# Minibinder designs against an Apea-like HEPN domain

The target was the Apea-like HEPN domain-containing protein of Bartonella apis.

Target sequence: MLAHINEPGLRTRLKSYWDIFCEELNDTFPAIKKNDIINKLVETRNYYAHRPDKSENVLTGYELLRAVNIVKMISHLAILKKIGVDTKGIGKIMKKERFIY

Starting binder: MLSKLKKKIKKSIDKEILQLLYLIAYFFLIYIKRKPSKSEQGKLIKKSLKNLAKFLKKLKKKSDDDDSSFVSSIIKNIN

Modelled complex:
């Protein structure tokens, strides 16, 4: 099952990654606010995994696909950092090359 | 050089990054189940999920049995 996705630490992990890559994420997704998107990601996972009352933050349709692109960007940045690639400025390059939706 | 980079990327994926990759797979699966797979967009998302599941299967030594079972279920169900 998806036990690791449901661990209580997801919000904390997303906040930590956002803080580390704030410049890159703001470059790629300038209209997205940190707390807004993290709430949407966490509440969407919780809604479909646990079926609480649906909140206004639960993503559907194209919003869900956009959320996937944001998580993909975070995961790519985290991997690049671990292999020793400097990530500063990469958000503008990725936006310019249209690697992210 | 691509082969060397792929090995370096696989070594870099720890438990925290793996959690993000499973979240991506989960959201793709939710999207596909709520939209018909016959649409062009549904077909592209299904292909992306299949590729991600294959990648996650190659990393199964880093995941527990529940995660490996989820990946195998994805691959079985998207054929």
């Amino acid at each position: 099952m998806l036990a690791h996705i449901n661990e209580p630490g997801l919000r904390t992990r997303l906040k930590s990654y956002w803080d580390i890559f704030c410049e890159e994420l703001n470059d790629t997704f300038p209209a997205i606010k940190k707390n807004d998107i993290i709430n949407k990601l966490v509440e969407t996972r919780n809604y479909y995994a646990h079926r609480p009352d649906k909140s206004e933050n639960v993503l559907t349709g194209y919003e869900l696909l956009r959320a996937v692109n944001i998580v993909k960007m975070i995961s790519h940045l985290a991997i690049l950092k671990k292999i020793g690639v400097d990530t500063k400025g990469i958000g503008k390059i990725m936006k310019k090359e249209r690697f992210i939706y | 050089m691509l082969s060397k980079l792929k090995k370096k990327i696989k070594k870099s994926i720890d438990k925290e990054i793996l959690q993000l990759l499973y979240l991506i797979a989960y959201f793709f699966l939710i999207y596909i189940k709520r939209k018909p797979s016959k649409s062009e967009q549904g077909k592209l998302i299904k292909k992306s999920l299949k590729n991600l599941a294959k990648f996650l299967k190659k990393l199964k030594k880093k995941s527990d049995d529940d995660d490996s079972s989820f990946v195998s279920s994805i691959i079985k169900n998207i054929n």

All structures and outcomes here came from computational prediction, and none from an assay.

Design 1. The Q19→D variant was predicted to bind the target worse. Binder Q19, on helix 2, had hydrogen-bonded to target R13. Aspartate offered a complementary charge but a shorter reach. The variant could not be placed reliably on the target, so the cause remained uncertain.

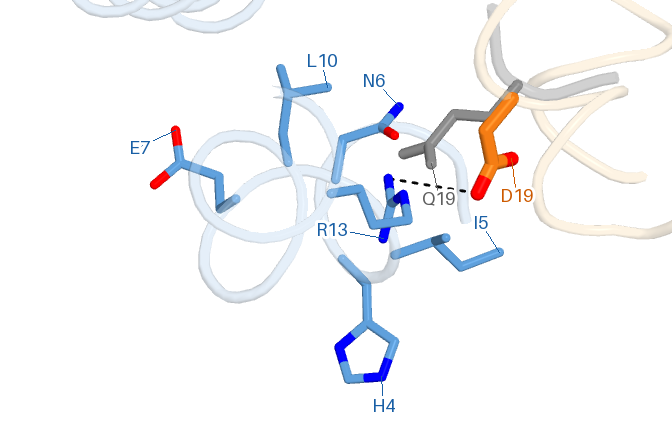
Q19→D near target E7, L10 and R13, with the old side chain gray, the new one orange and target residues blue. Throughout, dashed lines are the polar contacts of just the one model drawn; the text counts only contacts that most of the models share.

Design 2. In our computational screen, K8→V/L21→S was predicted to weaken binding greatly. Binder K8, on helix 1, had rested against target I83 and hydrogen-bonded to its backbone, a bond valine's side chain cannot make. Binder L21, on helix 2, had only grazed target S75. No dependable complex emerged, and either swap could have been responsible.

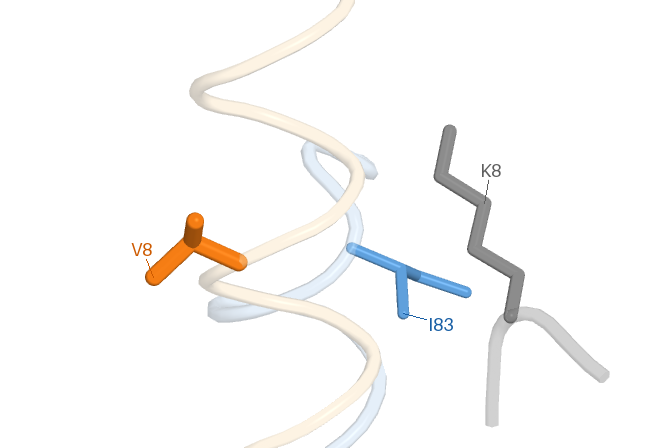
K8→V beside target I83, overlaid on the earlier pose.

Design 3. The K8→R/L23→D mutant was expected to bind far less avidly than the current lead, still the starting binder. Arginine preserved the charge near target I83, but binder L23, on helix 2, had lain against target R45 and V71. Burying a carboxylate there was the likelier problem, although the swaps were not separated and the binding mode was unresolved.

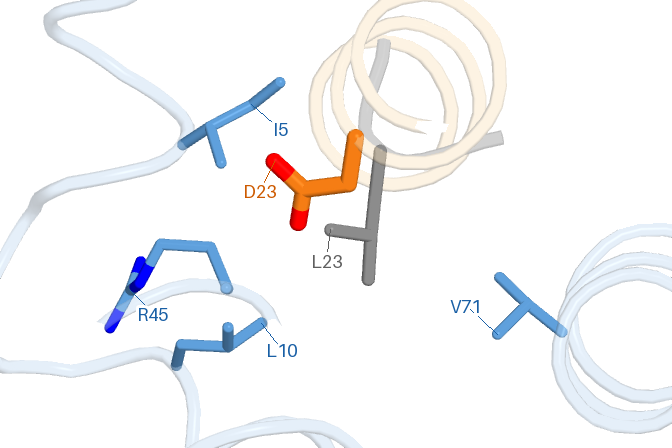
L23→D among target I5, L10, R45 and V71, overlaid on the earlier pose.

Design 4. For E16→Y, the prediction was a gain in affinity, and this design became the current lead. Early in helix 2, binder E16 had touched target R13, and tyrosine reached target Y17 as well. That broader contact probably helped. Binder Y22 and D67 also met target H4, while binder Q19 lost its hydrogen bond to R13.

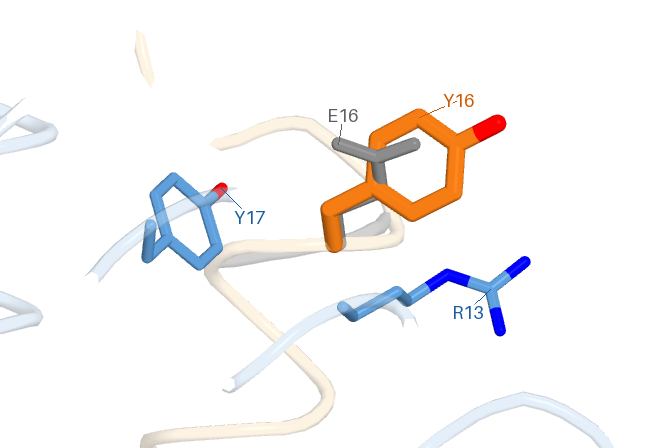
E16→Y beside target R13 and Y17.

Design 5. With Y16→D/Y26→M/I30→V/R34→E, modelled recognition of the target improved, and all four helix 2 swaps were carried forward. Binder D16 kept the tyrosine's contacts and added a salt bridge to target R13. Binder M26 stayed against target R45, Y48 and A49, but gave up L2, I5 and the tyrosine's backbone hydrogen bonds. Binder V30 retained target Y48 and L64, and binder E34 hydrogen-bonded to Y48, which arginine had merely touched. Elsewhere, binder K15 paired with target E7 and binder Q19 regained its bond to R13. The new polar contacts may have helped, but no swap could be credited alone.

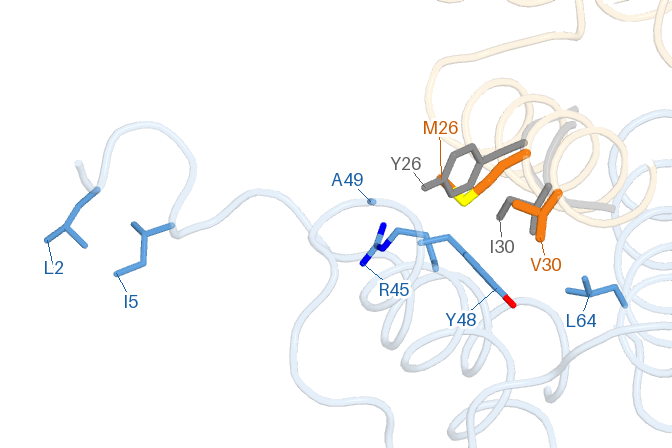
Y26→M and I30→V near target R45, Y48, A49 and L64.

Design 6. The K15→M/L23→M/I24→S/F27→H variant was predicted to bind much worse. In the lead, binder K15 had paired with target E7, binder L23 had met target R45 and V71, and binder I24 had covered target V68, V71 and K72. Binder F27 had nestled among target L41, T44, L64, A67 and V68. Serine and histidine plausibly made this face of helix 2 too polar, though no trustworthy model of the complex was available to show it.

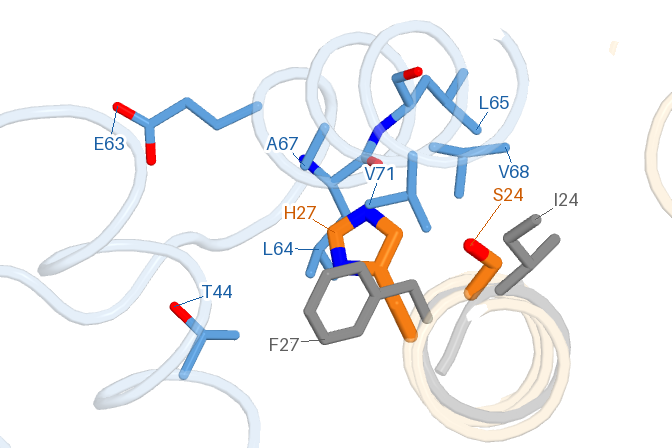
F27→H and I24→S near target T44, L64, V68 and V71, overlaid on the earlier pose.

Design 7. Computationally, D16→L/I17→V weakened binding sharply, leaving the binder's position uncertain. Leucine could not reproduce binder D16's salt bridge to target R13, and valine shortened the side chain that had reached target A78 and I79. Since uncharged tyrosine had served at position 16, loss of charge alone seemed an incomplete explanation.

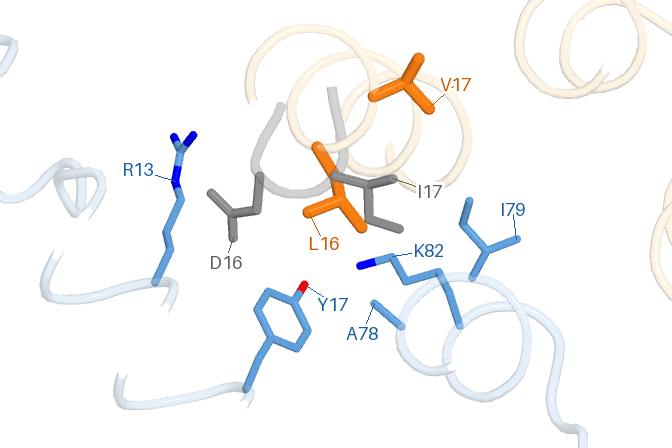
D16→L and I17→V near target R13, Y17, A78, I79 and K82.

Design 8. The L23→F mutant was expected to bind far less avidly than the current lead. Binder L23 had fitted against target R45 and V71, and phenylalanine kept the nonpolar character while adding a rigid ring. No convincing complex formed in the model, suggesting a site with little spare room.

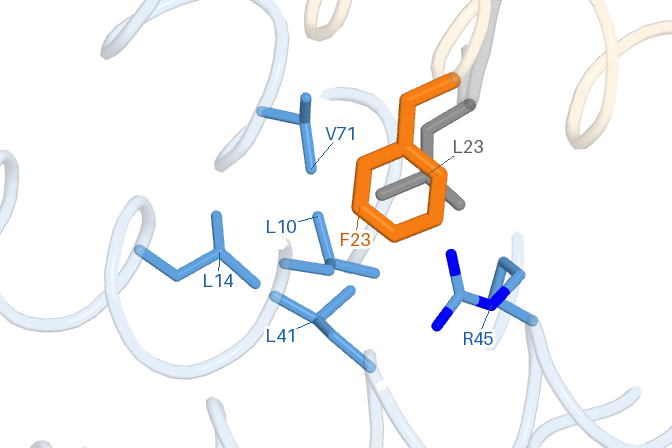
L23→F among target L10, L14, L41, R45 and V71.

Design 9. L21→A gave a predicted loss in affinity. Binder L21's marginal contact with target S75 disappeared, and binder I17 lost touch with target A78. Such small changes hardly explained the result; leucine may have supported the binder's own fold.

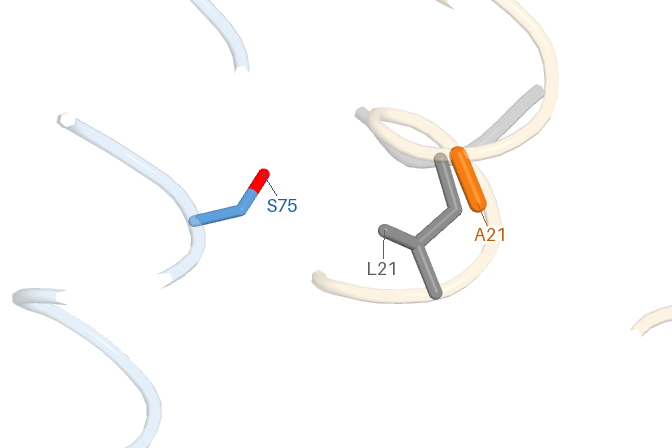
L21→A near target S75.

Design 10. With I24→L, predicted recognition improved, and the variant became the current lead. Binder L24 met the same target residues as isoleucine: V68, V71 and K72. Nearby, binder F27 exchanged target V68 for R45 and V71, and binder I17 reached target K82, while binder K15 lost its salt bridge and binder L20 left target V71. Leucine's different branching perhaps let helix 2 settle more comfortably.

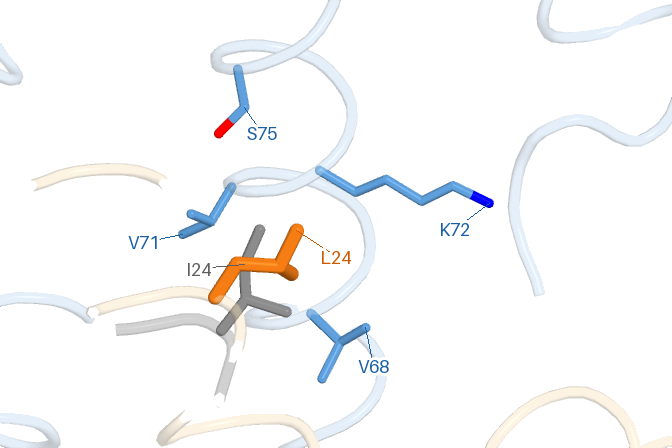
I24→L against target V68, V71, K72 and S75.

Design 11. The Y31→I/S48→L variant was predicted to bind worse. Late in helix 2, binder Y31 had spanned target G61, Y62, L64 and L65, whereas isoleucine reached only the leucines. On helix 3, replacing binder S48 removed a hydrogen bond to target Y101 without supplying a lasting contact. Either loss could have mattered.

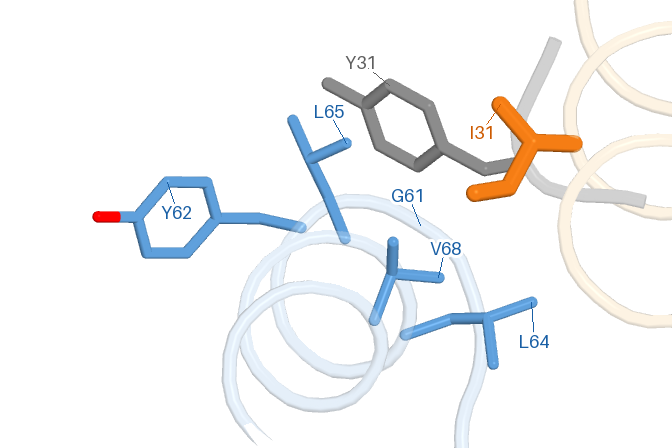
Y31→I near target G61, Y62, L64, L65 and V68.

Design 12. In the screen, D66→W was predicted to leave binding essentially unchanged, and it was not retained. Binder D66, in a loop, had only brushed target M1, and tryptophan found no consistent partner. The position apparently lay outside the working interface.

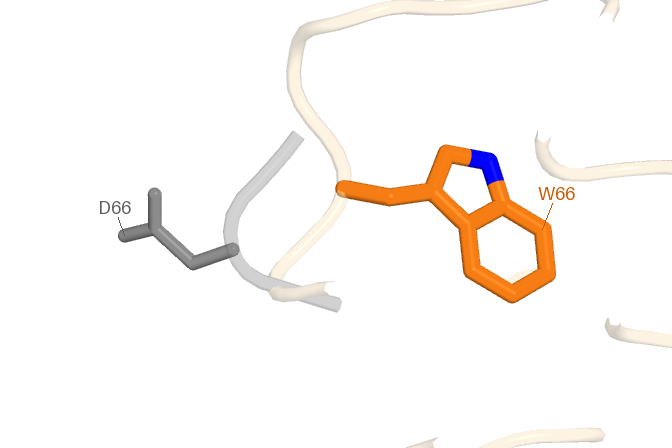
D66→W, with the old binder overlaid on the new pose and no target residue close enough to draw.

Design 13. The L20→I/D66→Y mutant was expected to bind more avidly than the current lead, and replaced it. Binder I20, on helix 2, kept target Y17 and S75 but traded I74 for L14, which binder L23 now also touched. Binder Y66 made no persistent target contact. Repacking around L14 was therefore the likelier explanation, though neither swap was tested alone.

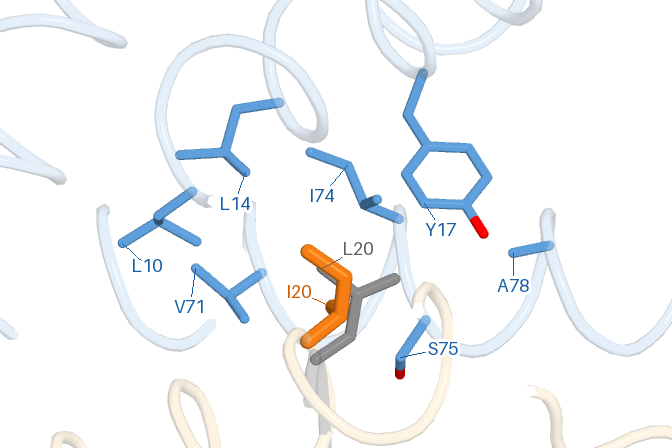
L20→I among target L14, Y17, I74 and S75.

Design 14. For F27→A, the forecast was a large loss in affinity. Binder F27 had occupied a pocket lined by target L41, T44, R45, L64, A67 and V71. A methyl group would presumably have left that space empty, and the model no longer settled on a binding mode.

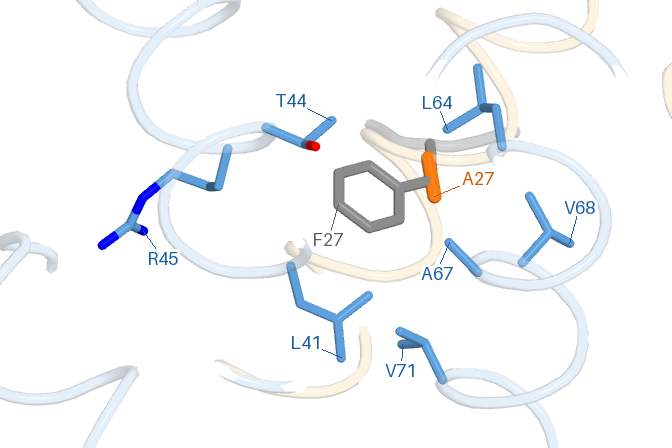
F27→A among target L41, T44, R45, L64, A67 and V71, overlaid on the earlier pose.

Design 15. With F27→L, modelled recognition continued about unaltered, and the lead kept phenylalanine. Binder L27 retained target L41 and V71 and added V68, giving up the ring's other contacts. Binder M26 shifted from target A49 to T44, and binder E34's hydrogen bond moved from target Y48 to the backbone of G61. The pocket seemed to need nonpolar bulk more than aromaticity.

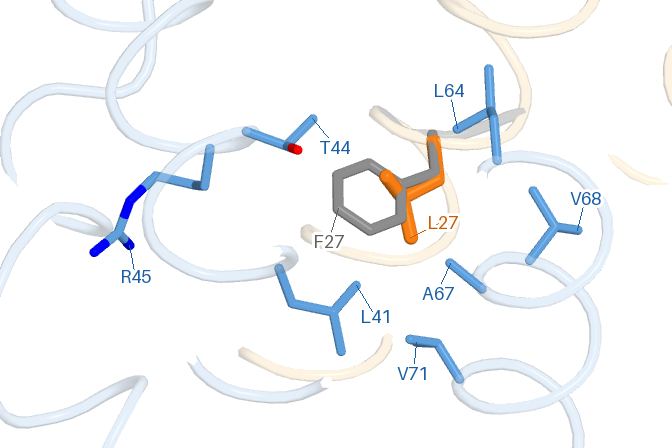
F27→L among target L41, T44, R45, L64, V68 and V71.

Design 16. The Q19→D/I20→L/Y22→F/Y31→K variant was predicted to bind worse and was set aside. Binder D19 formed a salt bridge with target R13, but binder L20 and L23 both lost target L14. Position 22 made no regular target contact before or after. Binder K31 kept target L64 and hydrogen-bonded to the backbone of G61, but lost L65, while binder E34 left target Y48. Poorer nonpolar packing may have outweighed the new bonds, and Q19→D had also fared worse alone.

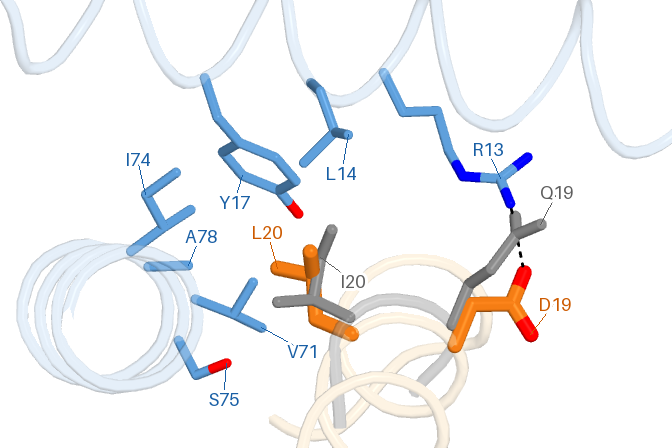
I20→L and Q19→D near target R13, L14, Y17, I74 and S75.

Design 13 was the best overall, predicted to bind far better than the starting binder and with a confidently modelled interface. It carried E16→D/L20→I/I24→L/Y26→M/I30→V/R34→E/D66→Y.

Final binder: MLSKLKKKIKKSIDKDILQILYLLAMFFLVYIKEKPSKSEQGKLIKKSLKNLAKFLKKLKKKSDDYDSSFVSSIIKNIN

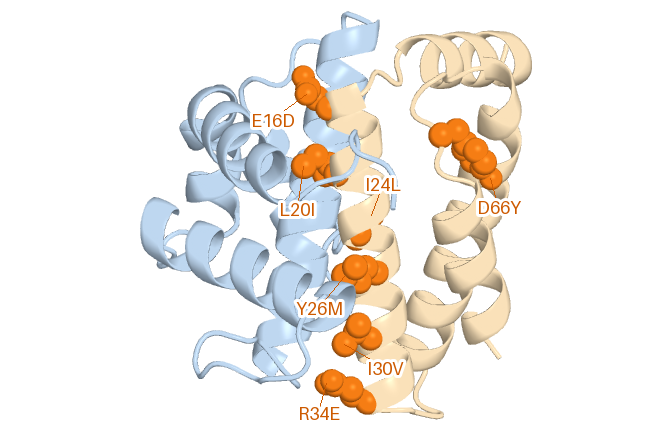
The final complex, with the target pale blue, the binder pale orange and the side chains that differ from the start as orange spheres.

The predictions favored a nonpolar face on binder helix 2, closely fitted to the target's helices. Binder position 27 needed a large hydrophobe, phenylalanine or leucine, near target L41 and V71. Leucine suited binder positions 23 and 24, beside target V71, and position 21, despite little direct contact. With less isolated evidence, the best designs used binder I17 against target A78 and I79, I20 against L14 and Y17, M26 against R45, and V30 and Y31 against L64.

At the edges, the favored design paired binder D16 with target R13, D14 with K82, E34 with Y48, S48 with Y101, and K8 with the backbone of I83. The predictions argued against alanine at binder position 21 or 27, phenylalanine at 23 and aspartate at 19, and more tentatively against polar residues at 23, 24 or 27 and the loss of tyrosine at 31. Added bulk at loop position 66 brought no evident benefit by itself.